A tryptophan sits among the helices of this binding site, in company with other hydrophobic residues and several acidic ones. The target is a CdiI immunity protein domain-containing protein from Caulobacter, possibly just one domain of it, and the binder is a nanobody. Every structure and outcome here is a computer model's view of the interface, not a laboratory measurement.

Target sequence: MIQSGPLLSRLLRFFDDYDHGRCDEQIRRDYAELSARVEIATANMETAESEEEASQHWERAANDILRFLQRLDAPTVH

Starting nanobody: QVQLVESGGGLVQAGGSLRLSCAASGRTLSISTMGWYRQAPGKQRELVAAINIFGMTAYGDFVKGRFTISRGNAKNTVYLQMNSLSVEDTAVYYCAAMRLSLNREKLRREENYRYWGQGTQVTVSS

Residues are numbered sequentially along each chain, not by an antibody scheme. Each mutant is made from and compared with the template, the best design up to that point.

Following R104Y, how does the nanobody compare with the template in binding the target?

Prediction: It binds worse. In the binder's CDR3 loop, Arg104 forms a salt bridge with target Asp19. Tyrosine has no positive charge to offer that carboxylate, which may explain the decline, although the mutant cannot be placed reliably on the target. Arg104 stays.

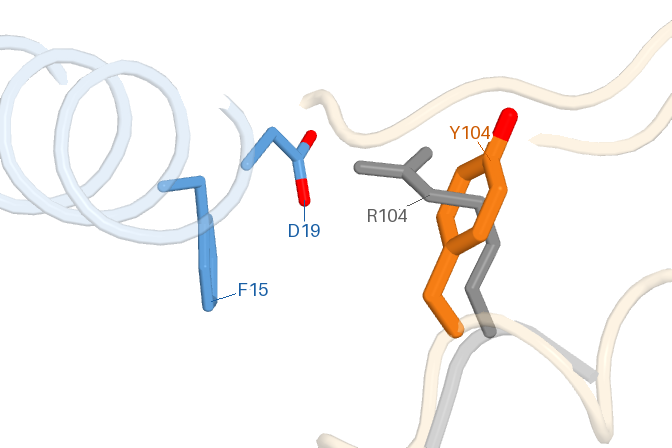
R104Y beside target Phe15 and Asp19, with the old side chain in gray, the new one in orange and the target's residues in blue. In every panel, a dashed line is a polar contact in that particular model; the text follows the consensus of the predictions, so the two can differ.

Does L102F improve binding to the target?

Prediction: No, it makes binding worse. Leu102 in CDR3 nestles against target Tyr31, Leu34, Ser35 and Val38, and its backbone hydrogen-bonds to that tyrosine. Phenylalanine is also hydrophobic, but its rigid ring may be too large here. The mutant's placement is uncertain, and leucine is kept.

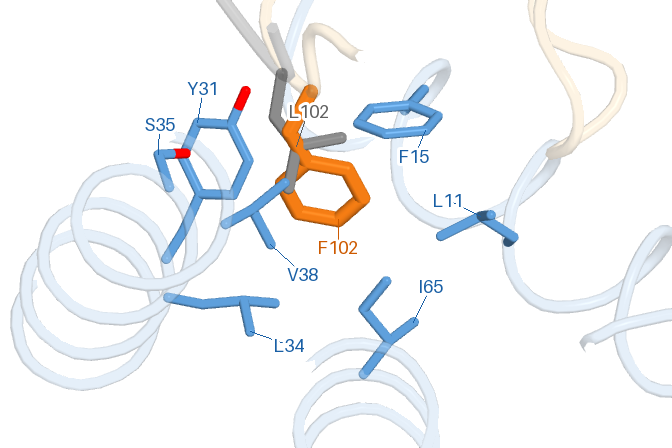
L102F among target residues including Tyr31, Leu34, Ser35 and Val38.

Does S32Y impair binding to the target?

Prediction: No, it improves binding. Ser32 in CDR1 makes no lasting contact, whereas tyrosine reaches target Glu46, resting against it and forming a hydrogen bond. The longer side chain seems to put an idle position to work. Binder Arg27 also gains a hydrogen bond to the backbone of target Ser50. This mutant becomes the template.

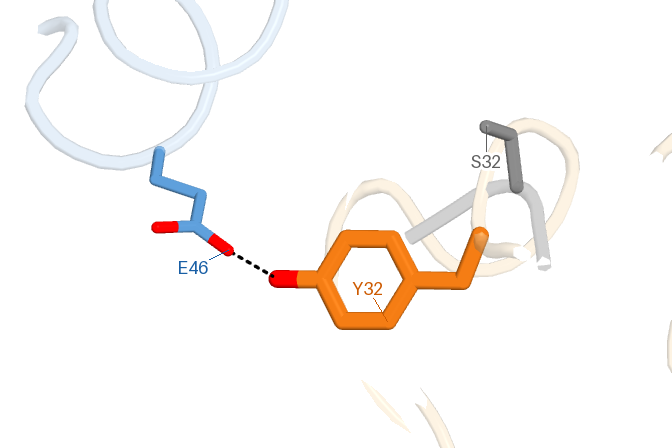
S32Y beside target Glu46.

Should we expect I31V to leave binding intact, or change it?

Prediction: Leave it intact. In the template, Ile31 of CDR1 touches target Thr42, Met45 and Trp58. Valine, one carbon smaller, keeps Met45 and Trp58 but lets go of Thr42, and binder Arg27 loses its bond to target Ser50. These losses appear to cost little, but without a gain the template stands.

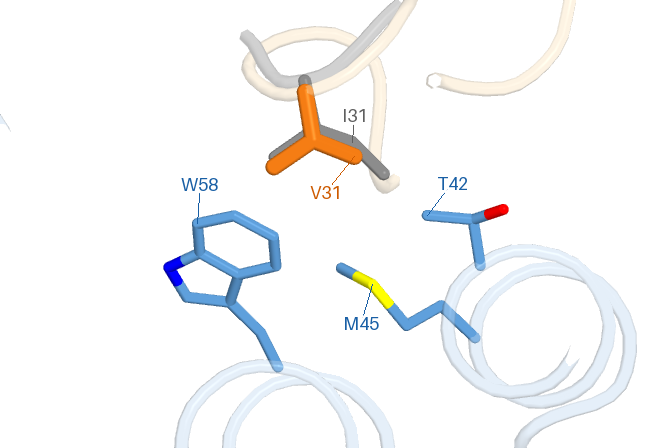
I31V with target Thr42, Met45 and Trp58.

If we introduce M56T, should we expect the binder to improve?

Prediction: No, expect a decline. Met56 in CDR2 lies against target Phe15. The shorter, more polar threonine only grazes target Leu12 and Phe15, and binder Phe54 loses touch with target Ile2. Poorer coverage of this hydrophobic patch is a likely cause, and methionine stays.

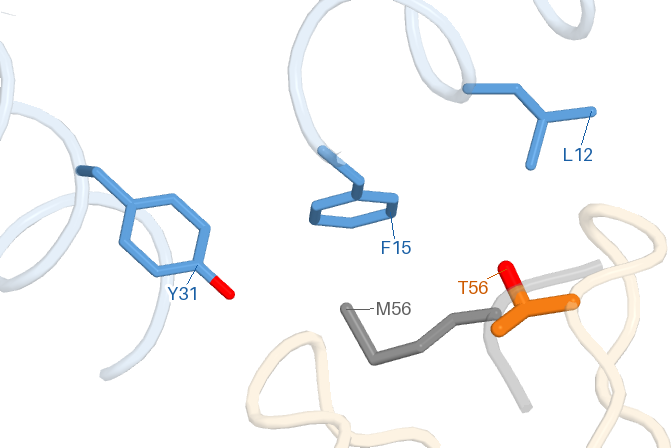
M56T with target Leu12, Phe15 and Tyr31.

Is the L100K mutant predicted to strengthen or weaken binding?

Prediction: Weaken it greatly. Leu100 in CDR3 sits against target Val38, Thr42 and Trp58. Lysine would bring a charge onto this largely nonpolar surface, where burying it is probably costly. The model finds no convincing arrangement for the mutant, which is dropped.

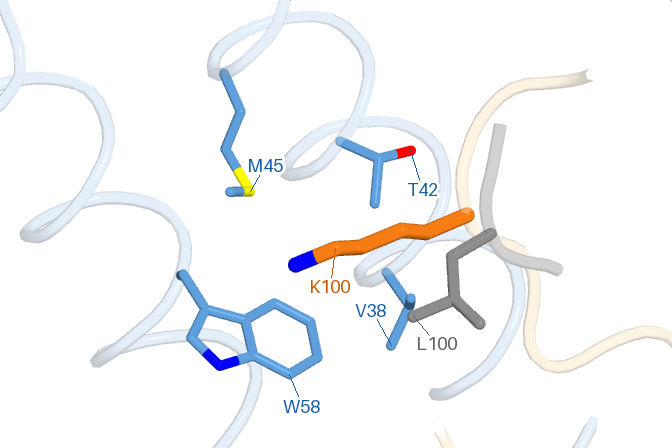
L100K with target Val38, Thr42, Met45 and Trp58.

Following R104G, how does binding compare with that of the template?

Prediction: It is far worse. Glycine removes the CDR3 side chain that pairs with target Asp19, and it may also make the loop floppier. With no dependable structure for the mutant complex, these effects cannot be separated. The arginine is retained.

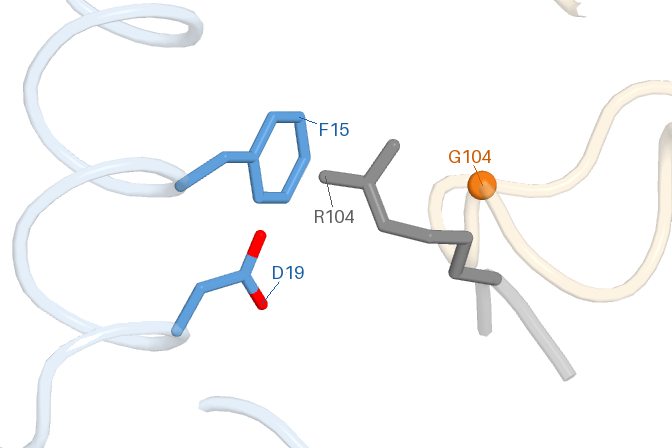
R104G with target Phe15 and Asp19.

Does M56L improve binding to the target?

Prediction: No, it is roughly neutral. Leucine meets target Phe15 just as the binder's methionine does. This suggests that the aromatic ring needs a hydrophobic partner of about this size and has no special need for sulfur. The template keeps Met56.

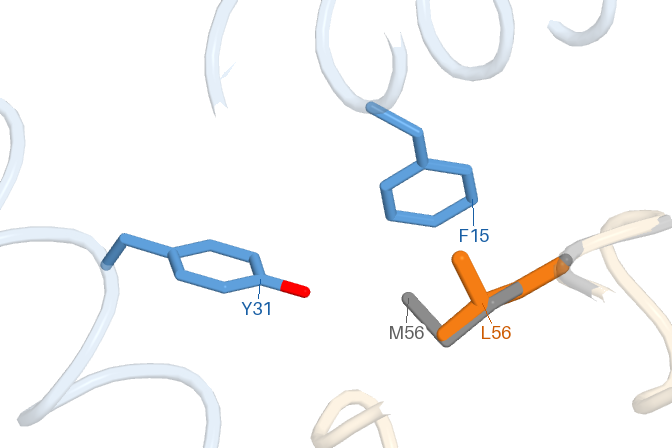
M56L with target Phe15 and Tyr31.

Does M56I impair binding to the target?

Prediction: Yes, binding is impaired. Isoleucine still touches target Phe15, and binder Arg104 now does too. However, binder Arg27, Ile31 and Phe54 lose their contacts with target Ser50, Thr42 and Ile2, respectively. Like threonine, and unlike leucine or methionine, isoleucine branches right beside the backbone, a shape that may disturb the wider fit. The substitution is set aside.

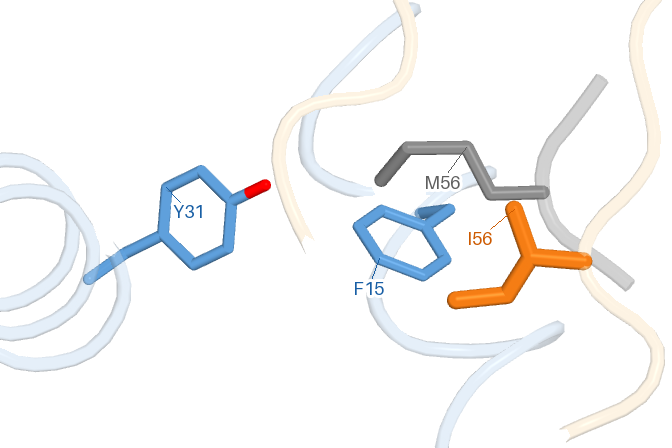
M56I with target Phe15 and Tyr31.

Should we expect L102W to leave binding intact, or change it?

Prediction: Change it, much for the worse. Tryptophan is bulkier still than phenylalanine, and it probably cannot fit where the binder's leucine meets target Tyr31, Leu34, Ser35 and Val38. No trustworthy placement emerges to confirm a clash. Leu102 remains.

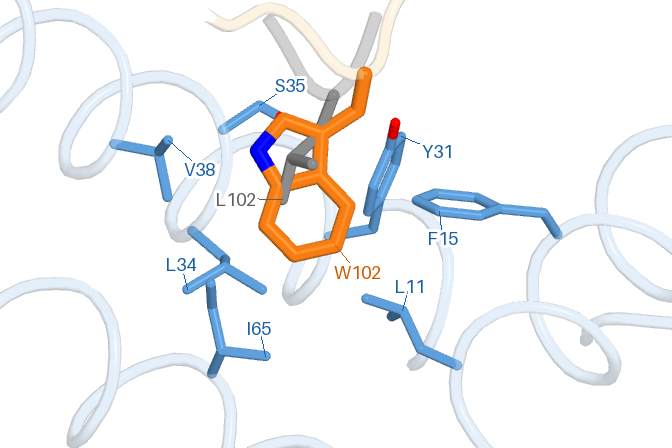
L102W among target residues including Phe15, Tyr31, Leu34 and Val38.

If we introduce R99Y, should we expect the binder to improve?

Prediction: No, expect a decline. Arg99 in CDR3 touches target Ala43 and forms a salt bridge with target Glu46. Tyrosine contacts both, adds target Thr42, and replaces the salt bridge with a hydrogen bond, while binder Tyr115 also engages Glu46. Against this, binder Tyr32 and Leu102 lose their packing with target Glu46 and Val38, respectively, and binder Arg27 loses its bond to target Ser50. The new contacts apparently do not repay the lost charge pair and packing, so Arg99 stays.

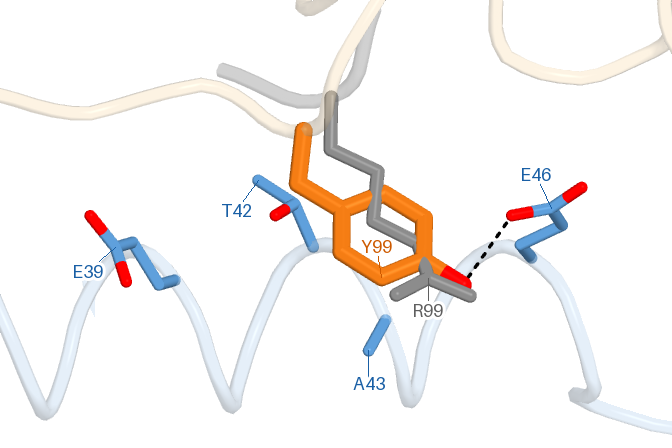
R99Y with target Glu39, Thr42, Ala43 and Glu46.

Is the L102Y mutant predicted to strengthen or weaken binding?

Prediction: Weaken it severely. The model cannot settle on a position for this mutant, whereas the template's leucine fits against target Tyr31, Leu34, Ser35 and Val38. Phenylalanine, tryptophan and tyrosine all fare worse, which points to a limit on size or shape, and tyrosine's hydroxyl may be hard to bury as well. The template is unchanged.

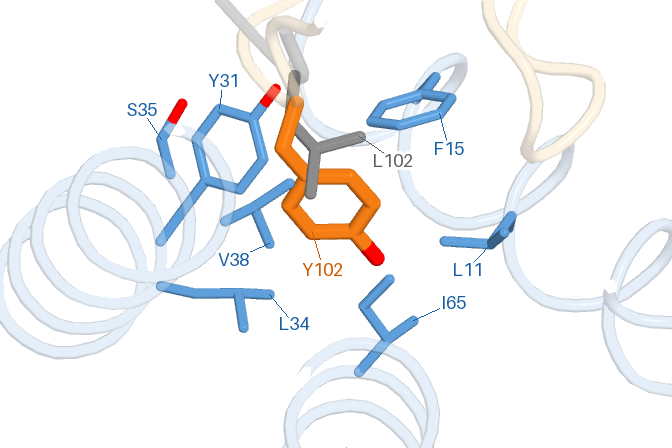
L102Y among target residues including Tyr31, Leu34, Ser35 and Val38.

Following R104W, how does the nanobody compare with the template?

Prediction: It binds far worse. Tryptophan offers a broad surface but no charge for target Asp19, and the mutant's binding geometry is unresolved. Since both aromatic rings and tiny glycine lose ground at this CDR3 position, the salt bridge is probably what matters. Arg104 is kept.

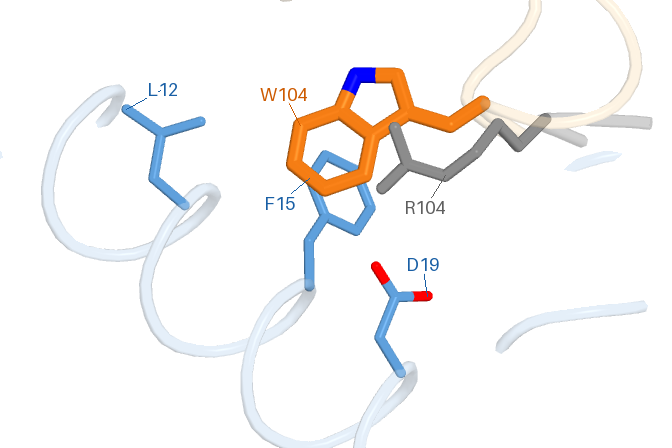
R104W with target Leu12, Phe15 and Asp19.

Does L100I improve binding to the target?

Prediction: No, it makes binding much worse. Isoleucine matches leucine in size and hydrophobicity, yet the mutant has no reliable fit, so contacts cannot explain so large a drop. Perhaps the surface of target Val38, Thr42 and Trp58, or the CDR3 loop itself, needs leucine's particular shape, which lysine also lacks. Leu100 stays.

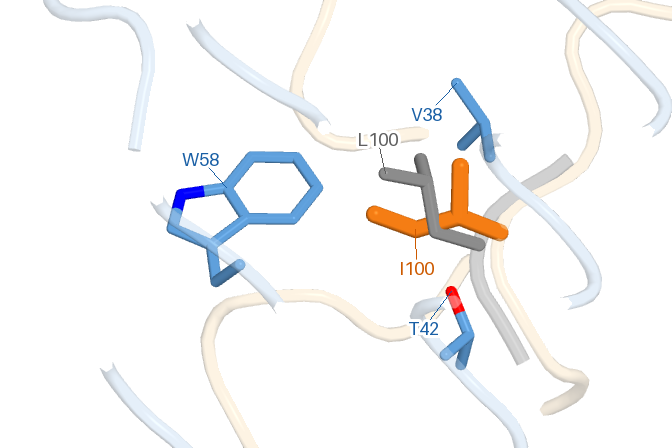
L100I with target Val38, Thr42 and Trp58.

Does M56A impair binding to the target?

Prediction: Yes, binding is badly impaired. Alanine's methyl group is probably too short to cover target Phe15 as methionine and leucine do, though the modelled complex is too uncertain to show this. The result fits a need for hydrophobic reach at this CDR2 position, and the mutant is discarded.

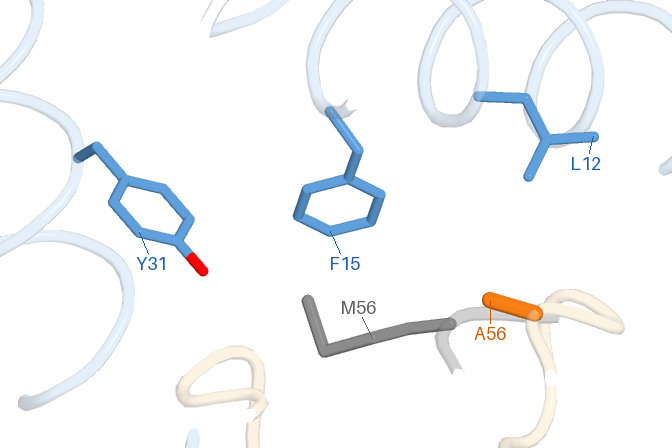
M56A with target Leu12, Phe15 and Tyr31.

Should we expect N103R to leave binding intact, or change it?

Prediction: Change it, for the better. Asn103 in CDR3 only brushes target Glu39, while the longer arginine lies against target Ser35. Its positive charge may suit the acidic surroundings, although no new salt bridge appears. Despite losing the bond from binder Arg27 to target Ser50, this mutant becomes the template.

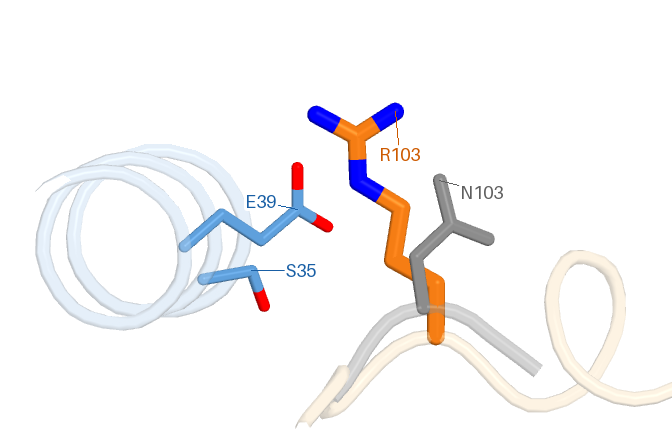
N103R with target Ser35 and Glu39.

If we introduce F54I, should we expect the binder to improve?

Prediction: No, expect a decline. In this template, Phe54 of CDR2 spans target Ile2, Leu8, Leu11, Phe15 and Ile65. Isoleucine no longer reaches Leu8 or Ile65, though it keeps the others. So wide a hydrophobic patch seems better served by a broad ring, and Phe54 is retained.

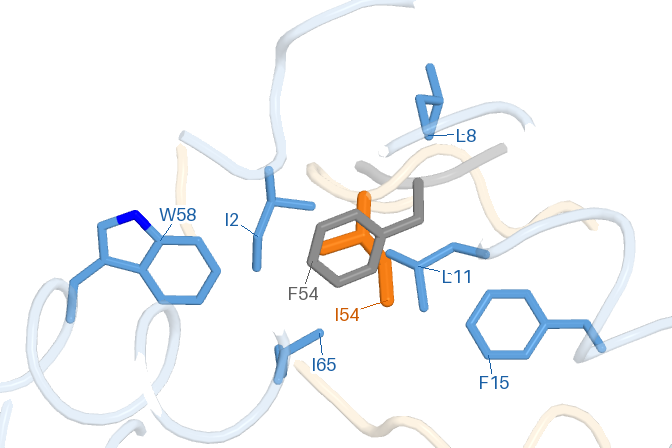
F54I with target Ile2, Leu8, Leu11, Phe15, Trp58 and Ile65.

Is the T28R mutant predicted to strengthen or weaken binding?

Prediction: Strengthen it. Thr28 in CDR1 touches only target Met45. Arginine hydrogen-bonds to the target backbone at Met45, Ala48 and Ser50, rests against Ala48 and Ala54, and forms a salt bridge with Glu51. A helix ends here, and exposed backbone carbonyls with a nearby carboxylate plausibly make a good home for arginine's charged tip. Elsewhere, binder Ile31 trades target Trp58 for Glu46, binder Tyr115 gains a hydrogen bond to that glutamate, and binder Phe54 leaves target Phe15. This mutant becomes the template.

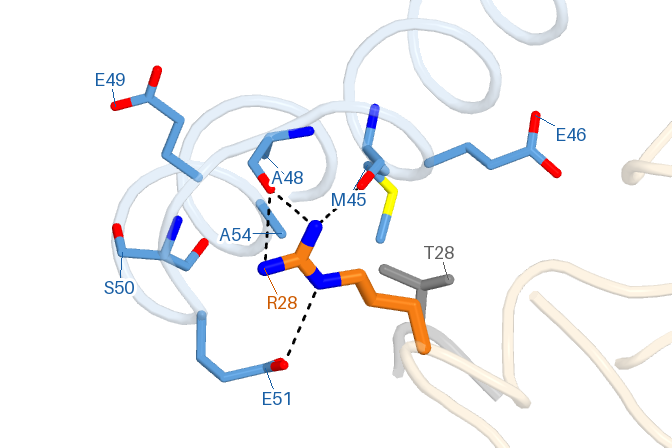
T28R with target residues including Met45, Ala48, Ser50, Glu51 and Ala54.

Following K106A, how does binding compare with that of the template?

Prediction: It is far worse. Lys106 in CDR3 lies along target Glu39 and forms a salt bridge with it, whereas alanine holds no stable contact and the nanobody shifts. Binder Arg27, Met56 and Leu102 pick up contacts with target Glu46, Leu8 and Phe15, respectively, but binder Arg28 loses its hydrogen bonds to target Met45 and Ala48 and its packing against the latter. The salt bridge may therefore help position the whole binder. Lys106 stays.

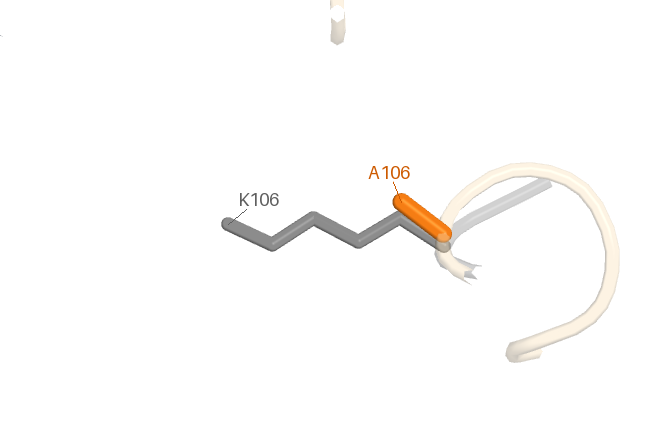
K106A, with the old binder laid onto the new pose and no target residue near enough to be drawn.

The best design overall carries S32Y, N103R and T28R. It is predicted to bind far better than the starting nanobody, and its interface is modelled with moderate confidence.

Final nanobody: QVQLVESGGGLVQAGGSLRLSCAASGRRLSIYTMGWYRQAPGKQRELVAAINIFGMTAYGDFVKGRFTISRGNAKNTVYLQMNSLSVEDTAVYYCAAMRLSLRREKLRREENYRYWGQGTQVTVSS

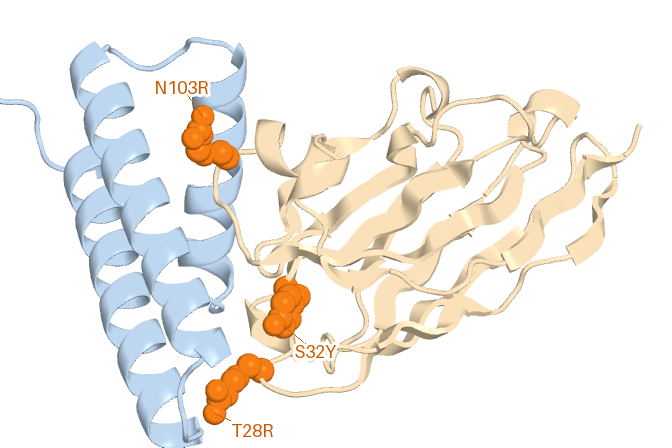
The whole final complex, with the target in pale blue, the binder in pale orange and the side chains changed by T28R, S32Y and N103R as orange spheres.

For this target, the predictions favor closely fitted hydrophobic side chains supported by positive charges. On the hydrophobic side, they favor binder Leu100 against target Val38, Thr42 and Trp58, and binder Leu102 along the target helix from Tyr31 to Val38. In CDR2, they prefer the ring of Phe54 over the patch around target Leu8 and Ile65, and methionine or leucine at position 56 against target Phe15.

Among polar contacts, they favor pairing binder Arg104 with target Asp19, Lys106 with target Glu39, Arg99 with target Glu46, and Arg28 with target Glu51 and the nearby backbone. The predicted gains come from longer side chains at lightly engaged binder positions: arginine at 28 and 103, and tyrosine at 32. The changes they disfavor are aromatic rings at 102, lysine or even isoleucine at 100, isoleucine at 54, short or beta-branched residues at 56, and loss of the positive charge at 99, 104 or 106.